Q: The target is a bacterial transcriptional regulator of the HxlR family, and the binder is a nanobody, numbered sequentially along its chain.

Target: MFDRNTGDPHAEPWRVPPHPCASWPDNGAGIRETLDRVGDKWSVLVIGILAAGPLRYGALRDQVPGISQRMLTLTLRHLERDGLLTRTVYPAVPPRVEYELTPLGEGLRETVYAFVQWATDHNDAIEEARRRYDAR

Starting nanobody: QVQLQESGGGLVQPGGSLRLSCAASGSNFRVLIMGWYRQVPGKERELVATISNDGDTNFADSARGRFTISRGNAKNTVYLQMNNLKPEDTAVYYCWSLILSGGFERTWGQGTQVTVSS

The predicted pose of the binder on its target:
Amino acid sequence: MFDRNTGDPHAEPWRVPPHPCASWPDNGAGIRETLDRVGDKWSVLVIGILAAGPLRYGALRDQVPGISQRMLTLTLRHLERDGLLTRTVYPAVPPRVEYELTPLGEGLRETVYAFVQWATDHNDAIEEARRRYDAR
Amino acid sequence: QVQLQESGGGLVQPGGSLRLSCAASGSNFRVLIMGWYRQVPGKERELVATISNDGDTNFADSARGRFTISRGNAKNTVYLQMNNLKPEDTAVYYCWSLILSGGFERTWGQGTQVTVSS
Repeated sequence: MFDRNTGDPHAEPWRVPPHPCASWPDNGAGIRETLDRVGDKWSVLVIGILAAGPLRYGALRDQVPGISQRMLTLTLRHLERDGLLTRTVYPAVPPRVEYELTPLGEGLRETVYAFVQWATDHNDAIEEARRRYDAR
Repeated sequence: QVQLQESGGGLVQPGGSLRLSCAASGSNFRVLIMGWYRQVPGKERELVATISNDGDTNFADSARGRFTISRGNAKNTVYLQMNNLKPEDTAVYYCWSLILSGGFERTWGQGTQVTVSS
């Protein structure tokens, strides 16, 4: 009997490591939804702005250039649904509503930061490659 | 450490124009969003205009049509052109930015006074 998890030298060469998503009940659909957030411009900007603390809707809208109210509302709803931020209503007249990253959202922020940093670091090379391609 | 340096404030007559500039400086950073807020003493800072590194802009209603915002050739500089200035535009104007530098950072300049008076 051999252990298939260790790359045992007695293991048959046909044993292929599982696809990274193969062990998930939905065949990686949940991971793909999370990747949609990391790849979404508006989600990335909202996460980045909230990294410095909670903000009201108006402050978020004001700090995300070009976002429509509809797109900001949709973005916040998606992030709230995913547990990445909370929406808190404070008693006031009118009520004050703030958005804040959850601990899960703070964790994703680090991944989003790394992605944006990579894109920023390589932007010139990517733009040069695009120019060469488009000149064909 | 990234710093924002404003310039261009001053005294101007009603109907006049001013151009504010802001430059981000430091090492190993990238500006994602840059813009301007203003503050009248005793009130909260309020949006004037912002611009993203993609060129998307946002303006407060009070600024729309009179002010324009643009980026310089060096992508770390932003200009606010303010035309047809009115006494109610009198405030301290703060450069503001979302910066990528060891993390996401929101940072502010020290502010520049704009005074519109006859």

How does this design sit?

A: Every structure and outcome here is computed, not measured. The nanobody's CDR2 covers a target loop at P65, with D54 and D56 forming salt bridges to the target's K41. CDR3 lies across target helices: L98 meets G48 and I49, L100 meets Y113 and V116, and F104 spans G48, R109, V112 and Y113. In the framework, E44 pairs with the target's R56.

Q: What happens when the nanobody takes N58Y and L98Y?

A: The pair is predicted to impair binding severely, and the mutant has no reliable placement. In the parent sequence, N58 hydrogen-bonds to the target backbone at R61 and D62, while L98 lies against G48 and I49. Tyrosine may be too bulky at either site, but the two effects cannot be separated.

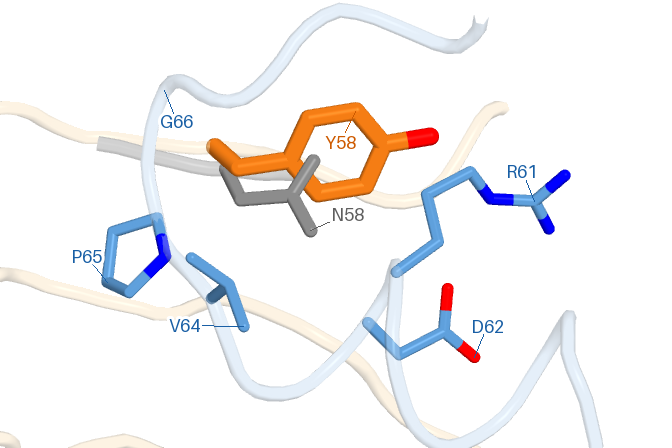
N58Y is laid onto the parent pose near target R61, D62 and P65, with the old side chain gray, the new one orange and target residues blue. Here and below, any dashes link polar atoms that lie close in one sampled model; the text counts only contacts that most of the models share.

Q: What about I33L, in CDR1?

A: It is predicted to impair binding. I33 rests against the target's P65, and leucine keeps that contact while also reaching I49. The contacts alone do not explain the loss, though isoleucine's branching near the backbone may fit better.

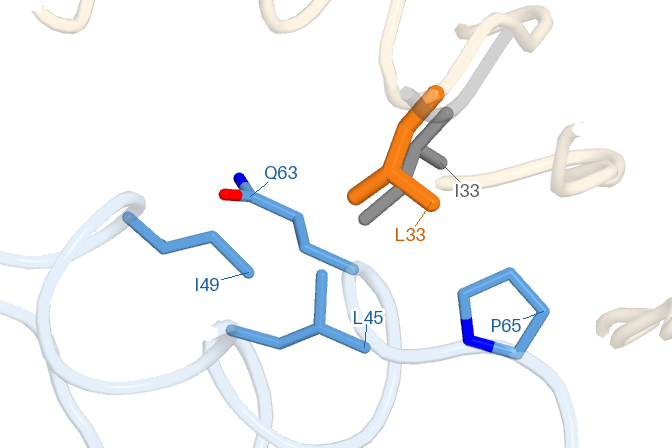
I33L is shown with target L45, I49, Q63 and P65.

Q: How do S52T and F104P fare together?

A: They are predicted to impair binding greatly, leaving the docking uncertain. The nanobody's S52 touches target P65, and F104 covers a broad helical patch. Proline cannot replace that aromatic surface and restricts the backbone, which is a plausible cause, although threonine may contribute too.

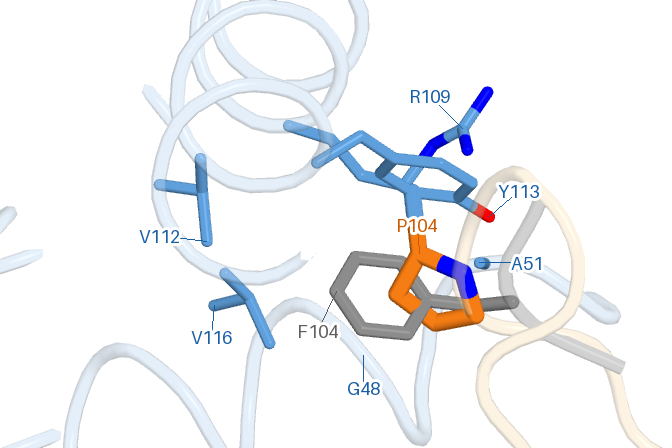
F104P appears beside target G48, R109, V112 and Y113.

Q: And S52R with L98G?

A: This mutant is predicted to impair binding sharply, and no trustworthy pose emerges. Arginine puts a long, positive side chain where serine fits beside the target's P65, near its positive K41. Glycine removes the side chain that covers target G48 and I49. Either could be responsible.

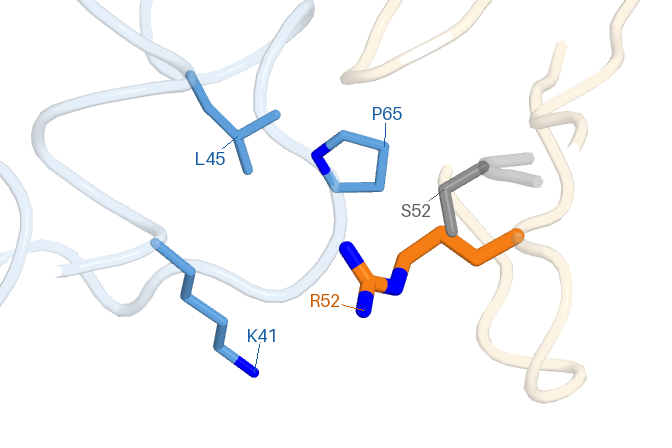
S52R is drawn with target K41, L45 and P65.

Q: Suppose N58Y is paired with S101A.

A: That combination is predicted to impair binding heavily, again without a dependable pose. S101, in CDR3, only grazes the target's Y113, whereas N58 bonds to the target backbone. Tyrosine at 58 is the likelier culprit, since both mutants carrying it fare badly, but it never appears alone.

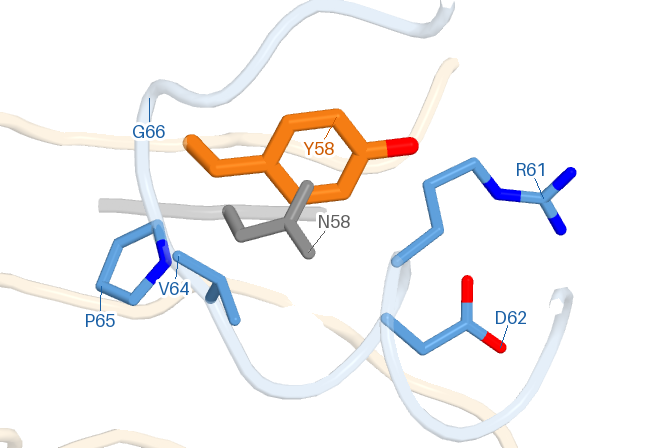
N58Y is shown near target R61, D62, V64, P65 and G66.

Q: What does R106P do in CDR3?

A: It is predicted to improve binding. Arginine lies along the target's A52 and L55, while proline nestles against I49, A51 and A52. Elsewhere, the nanobody's T50 gains contact with P65, W96 with I49 and F104 with V44. A compact, nonpolar ring seems to suit this stretch of helix and may steady CDR3. R106P joins the parent sequence.

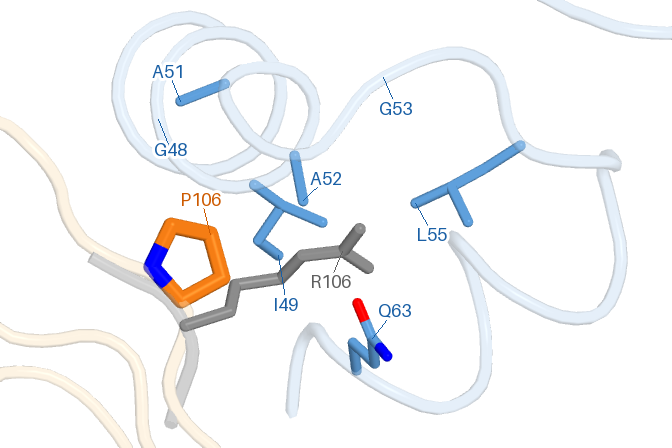
R106P is shown with target I49, A51, A52 and L55.

Q: What is the effect of I33F?

A: It is predicted to impair binding badly. Phenylalanine still meets the target's P65 and adds L45, but the nanobody's S52 loses P65, T50 loses its hydrogen bond to the D62 backbone, and Y37 switches its bond from Q63 to that backbone. The ring probably displaces its neighbors. As with leucine, reaching more target residues brings no benefit.

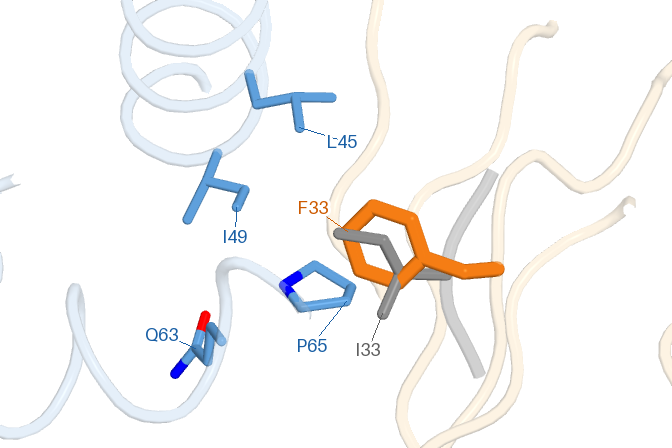
I33F is drawn among target L45, I49, Q63 and P65.

Q: How about reversing a charge with E105R?

A: Binding is predicted to stay about the same. E105, in CDR3, has no lasting target contact, and arginine brings a positive charge near the target's positive R109. The nanobody's F104 gains a backbone hydrogen bond to R109 and L98 reaches L45, but N58 loses its bond to R61 and P106 loses A51. These shifts may cancel out. The parent sequence keeps E105.

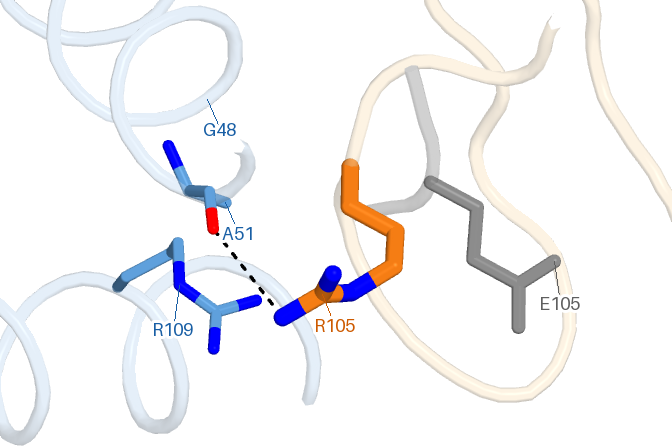
E105R appears with target G48, A51 and R109.

Q: What comes of L32S plus L100E?

A: Together they are predicted to impair binding drastically, and the mutant's position on the target is unresolved. L32, in CDR1, only brushes target L45, while L100 sits against Y113 and V116. A charge on that hydrophobic patch is probably costly, though serine could also unsettle CDR1.

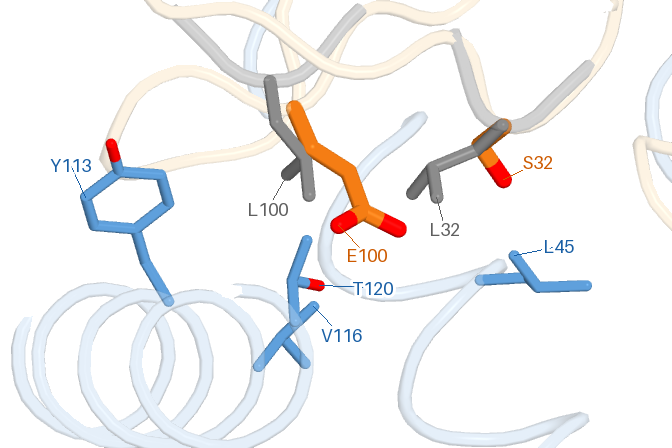
L100E and L32S are laid onto the parent pose beside target L45, Y113, V116 and T120.

Q: And P106F?

A: This mutation is predicted to impair binding profoundly, with no convincing pose. Proline fits against the target's I49, A51 and A52. Phenylalanine is also nonpolar, so hydrophobicity alone seems insufficient. Its rigid bulk may not fit where compact proline or flexible arginine can, and proline's restraint on the backbone is lost.

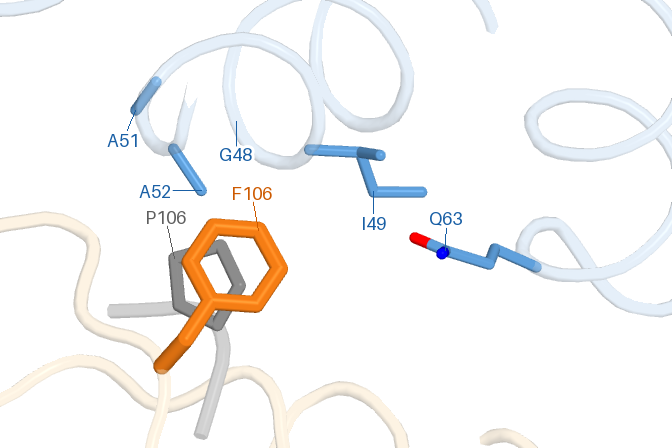
P106F is shown beside target G48, I49, A51 and A52.

Q: What if S52T accompanies P106H?

A: The mutant is predicted to impair binding by a wide margin, and its docking is unclear. Threonine adds a methyl beside target P65, and histidine replaces proline at I49, A51 and A52. The phenylalanine result casts suspicion on another aromatic ring at 106, but S52T is not cleared, since it also occurs in a poor mutant with F104P.

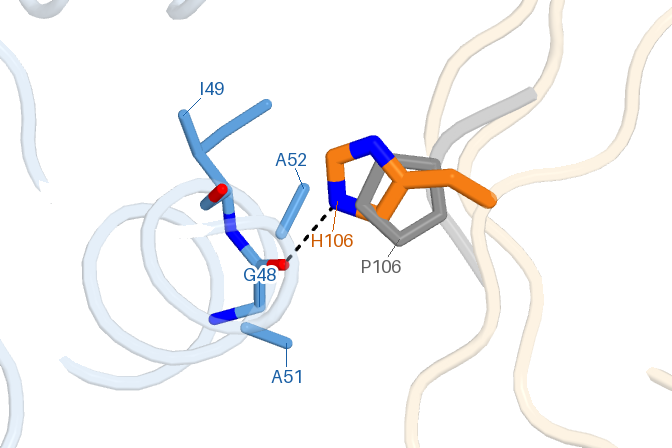
P106H is drawn with target G48, I49, A51 and A52.

Q: How does I51G turn out, in CDR2?

A: It is predicted to improve binding. Isoleucine and glycine both have only marginal contact with the target's P65, while the nanobody's Y37 loses its bond to Q63 and T50 eases away from P65. The contacts do not account for the gain, though glycine might let CDR2 settle differently. The parent sequence now carries I51G and R106P.

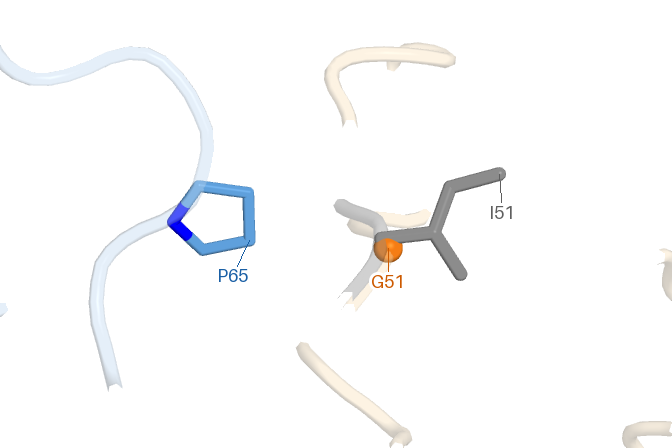
I51G appears next to target P65.

Q: What does L100P do?

A: It is predicted to impair binding strongly. Leucine touches both Y113 and V116 on the target, and proline keeps only V116. Despite some gains elsewhere, the nanobody's R30 loses T120, L98 loses I49, and E44 loses its salt bridge to R56. Proline probably lacks the reach and bends CDR3, shifting the wider interface.

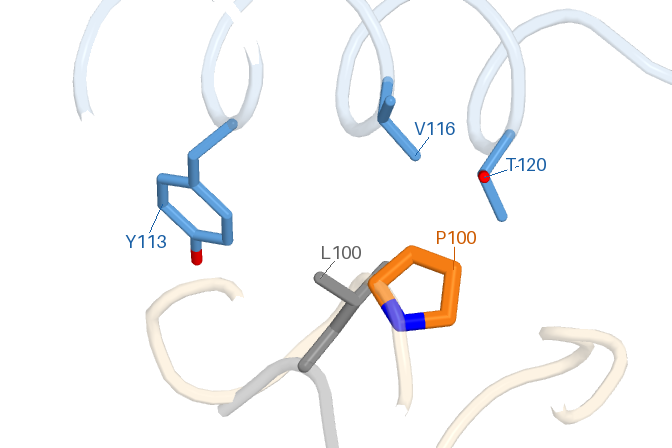
L100P is shown with target Y113, V116 and T120.

Q: And T50I together with L100M?

A: The pair is predicted to improve binding. In the parent sequence, T50 only skims the target's D62 and P65, whereas isoleucine presses against P65. Methionine keeps leucine's contacts with Y113 and V116 and extends to Q117. The nanobody's Y37 also regains its bond to Q63, and N58 bonds to the G66 backbone. Both new side chains plausibly fill nonpolar space better, but neither can be credited separately. Both are carried forward.

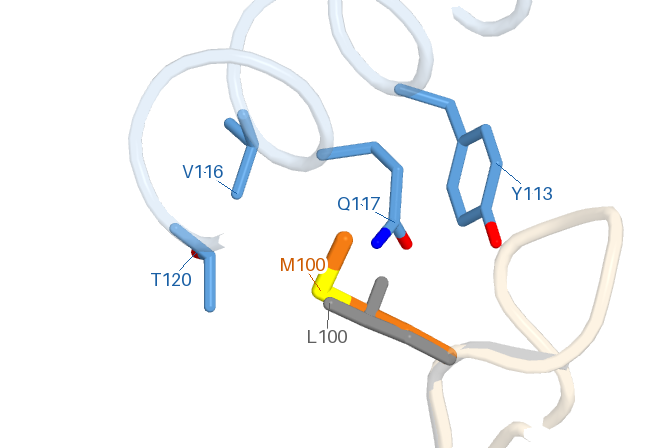
L100M is drawn with target Y113, V116, Q117 and T120.

Q: What about D56I, in CDR2?

A: It is predicted to leave binding essentially unchanged. Aspartate forms a salt bridge with the target's K41 and touches P65 and G66; isoleucine retains only P65. Meanwhile, the nanobody's I50 gains Q63 and N58 loses its bond to R61. The bridge looks dispensable, perhaps because D54 also pairs with K41. D56 stays in the parent sequence.

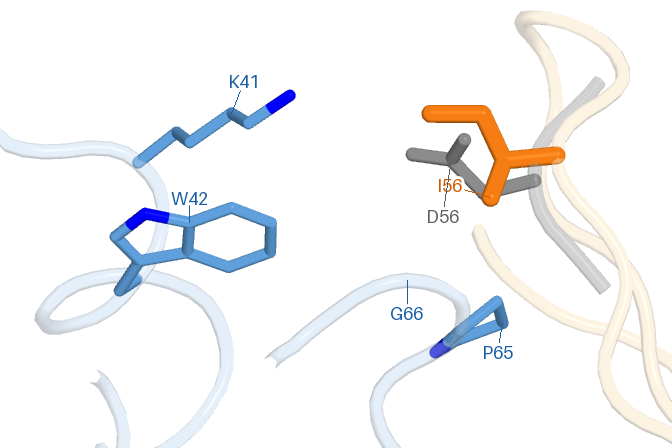
D56I is shown beside target K41, W42, P65 and G66.

Q: How do S101D and G103T fare in CDR3?

A: They are predicted to impair binding markedly. Position 101 has only slight contact with target Y113 before and after, but G103's backbone hydrogen bond to Y113 disappears with threonine. The nanobody's I50 and F104 gain contacts, while R30 loses T120, D56 loses its bridge to K41, and N58 loses its bond to G66. The turn may need glycine's flexibility, although the added charge could matter too.

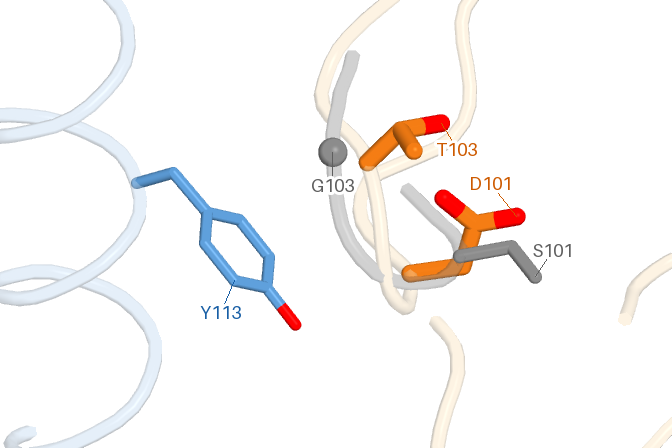
G103T and S101D appear with target Y113.

Q: Which design comes out best overall?

A: The one carrying T50I, I51G, L100M and R106P. It is predicted to improve binding greatly over the start, and its modelled interface is confident.

Final nanobody: QVQLQESGGGLVQPGGSLRLSCAASGSNFRVLIMGWYRQVPGKERELVAIGSNDGDTNFADSARGRFTISRGNAKNTVYLQMNNLKPEDTAVYYCWSLIMSGGFEPTWGQGTQVTVSS

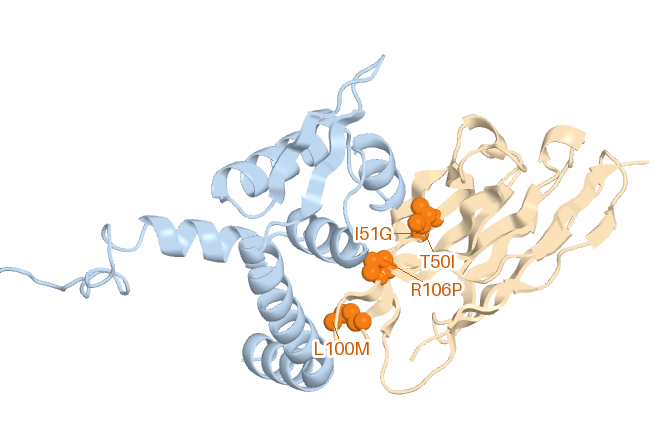
The final complex shows the target in pale blue, the nanobody in pale orange and side chains that differ from the start as orange spheres.

Q: What does this target want from a binder?

A: The predictions favor close, mostly nonpolar contact in two areas. Around the target's P65, they favor isoleucine at nanobody position 33, with I50, a small S52 and glycine at 51. N58 adds hydrogen bonds to the target backbone at R61, D62, V64 and G66.

Along the target's helices, they favor L98 over G48 and I49, aromatic F104 across G48, R109, V112 and Y113, and compact P106 at I49, A51 and A52. Position 100 suits a flexible hydrophobic side chain such as methionine, while G102 and G103 offer their backbones to Y113. Support for I50, S52, N58, L98, M100, G103 and F104 comes from paired mutations, so it is less certain.

Salt bridges join the nanobody's R30 to target D121, E44 to R56, and D54 and D56 to K41, although D56 and the nearby-facing charge at 105 each tolerate the substitution tried. The predictions argue most clearly against leucine or phenylalanine at 33, proline at 100 and phenylalanine at 106. More tentatively, they discourage added bulk at 52, 58 or 103, charge at 100, and replacing L98 or F104.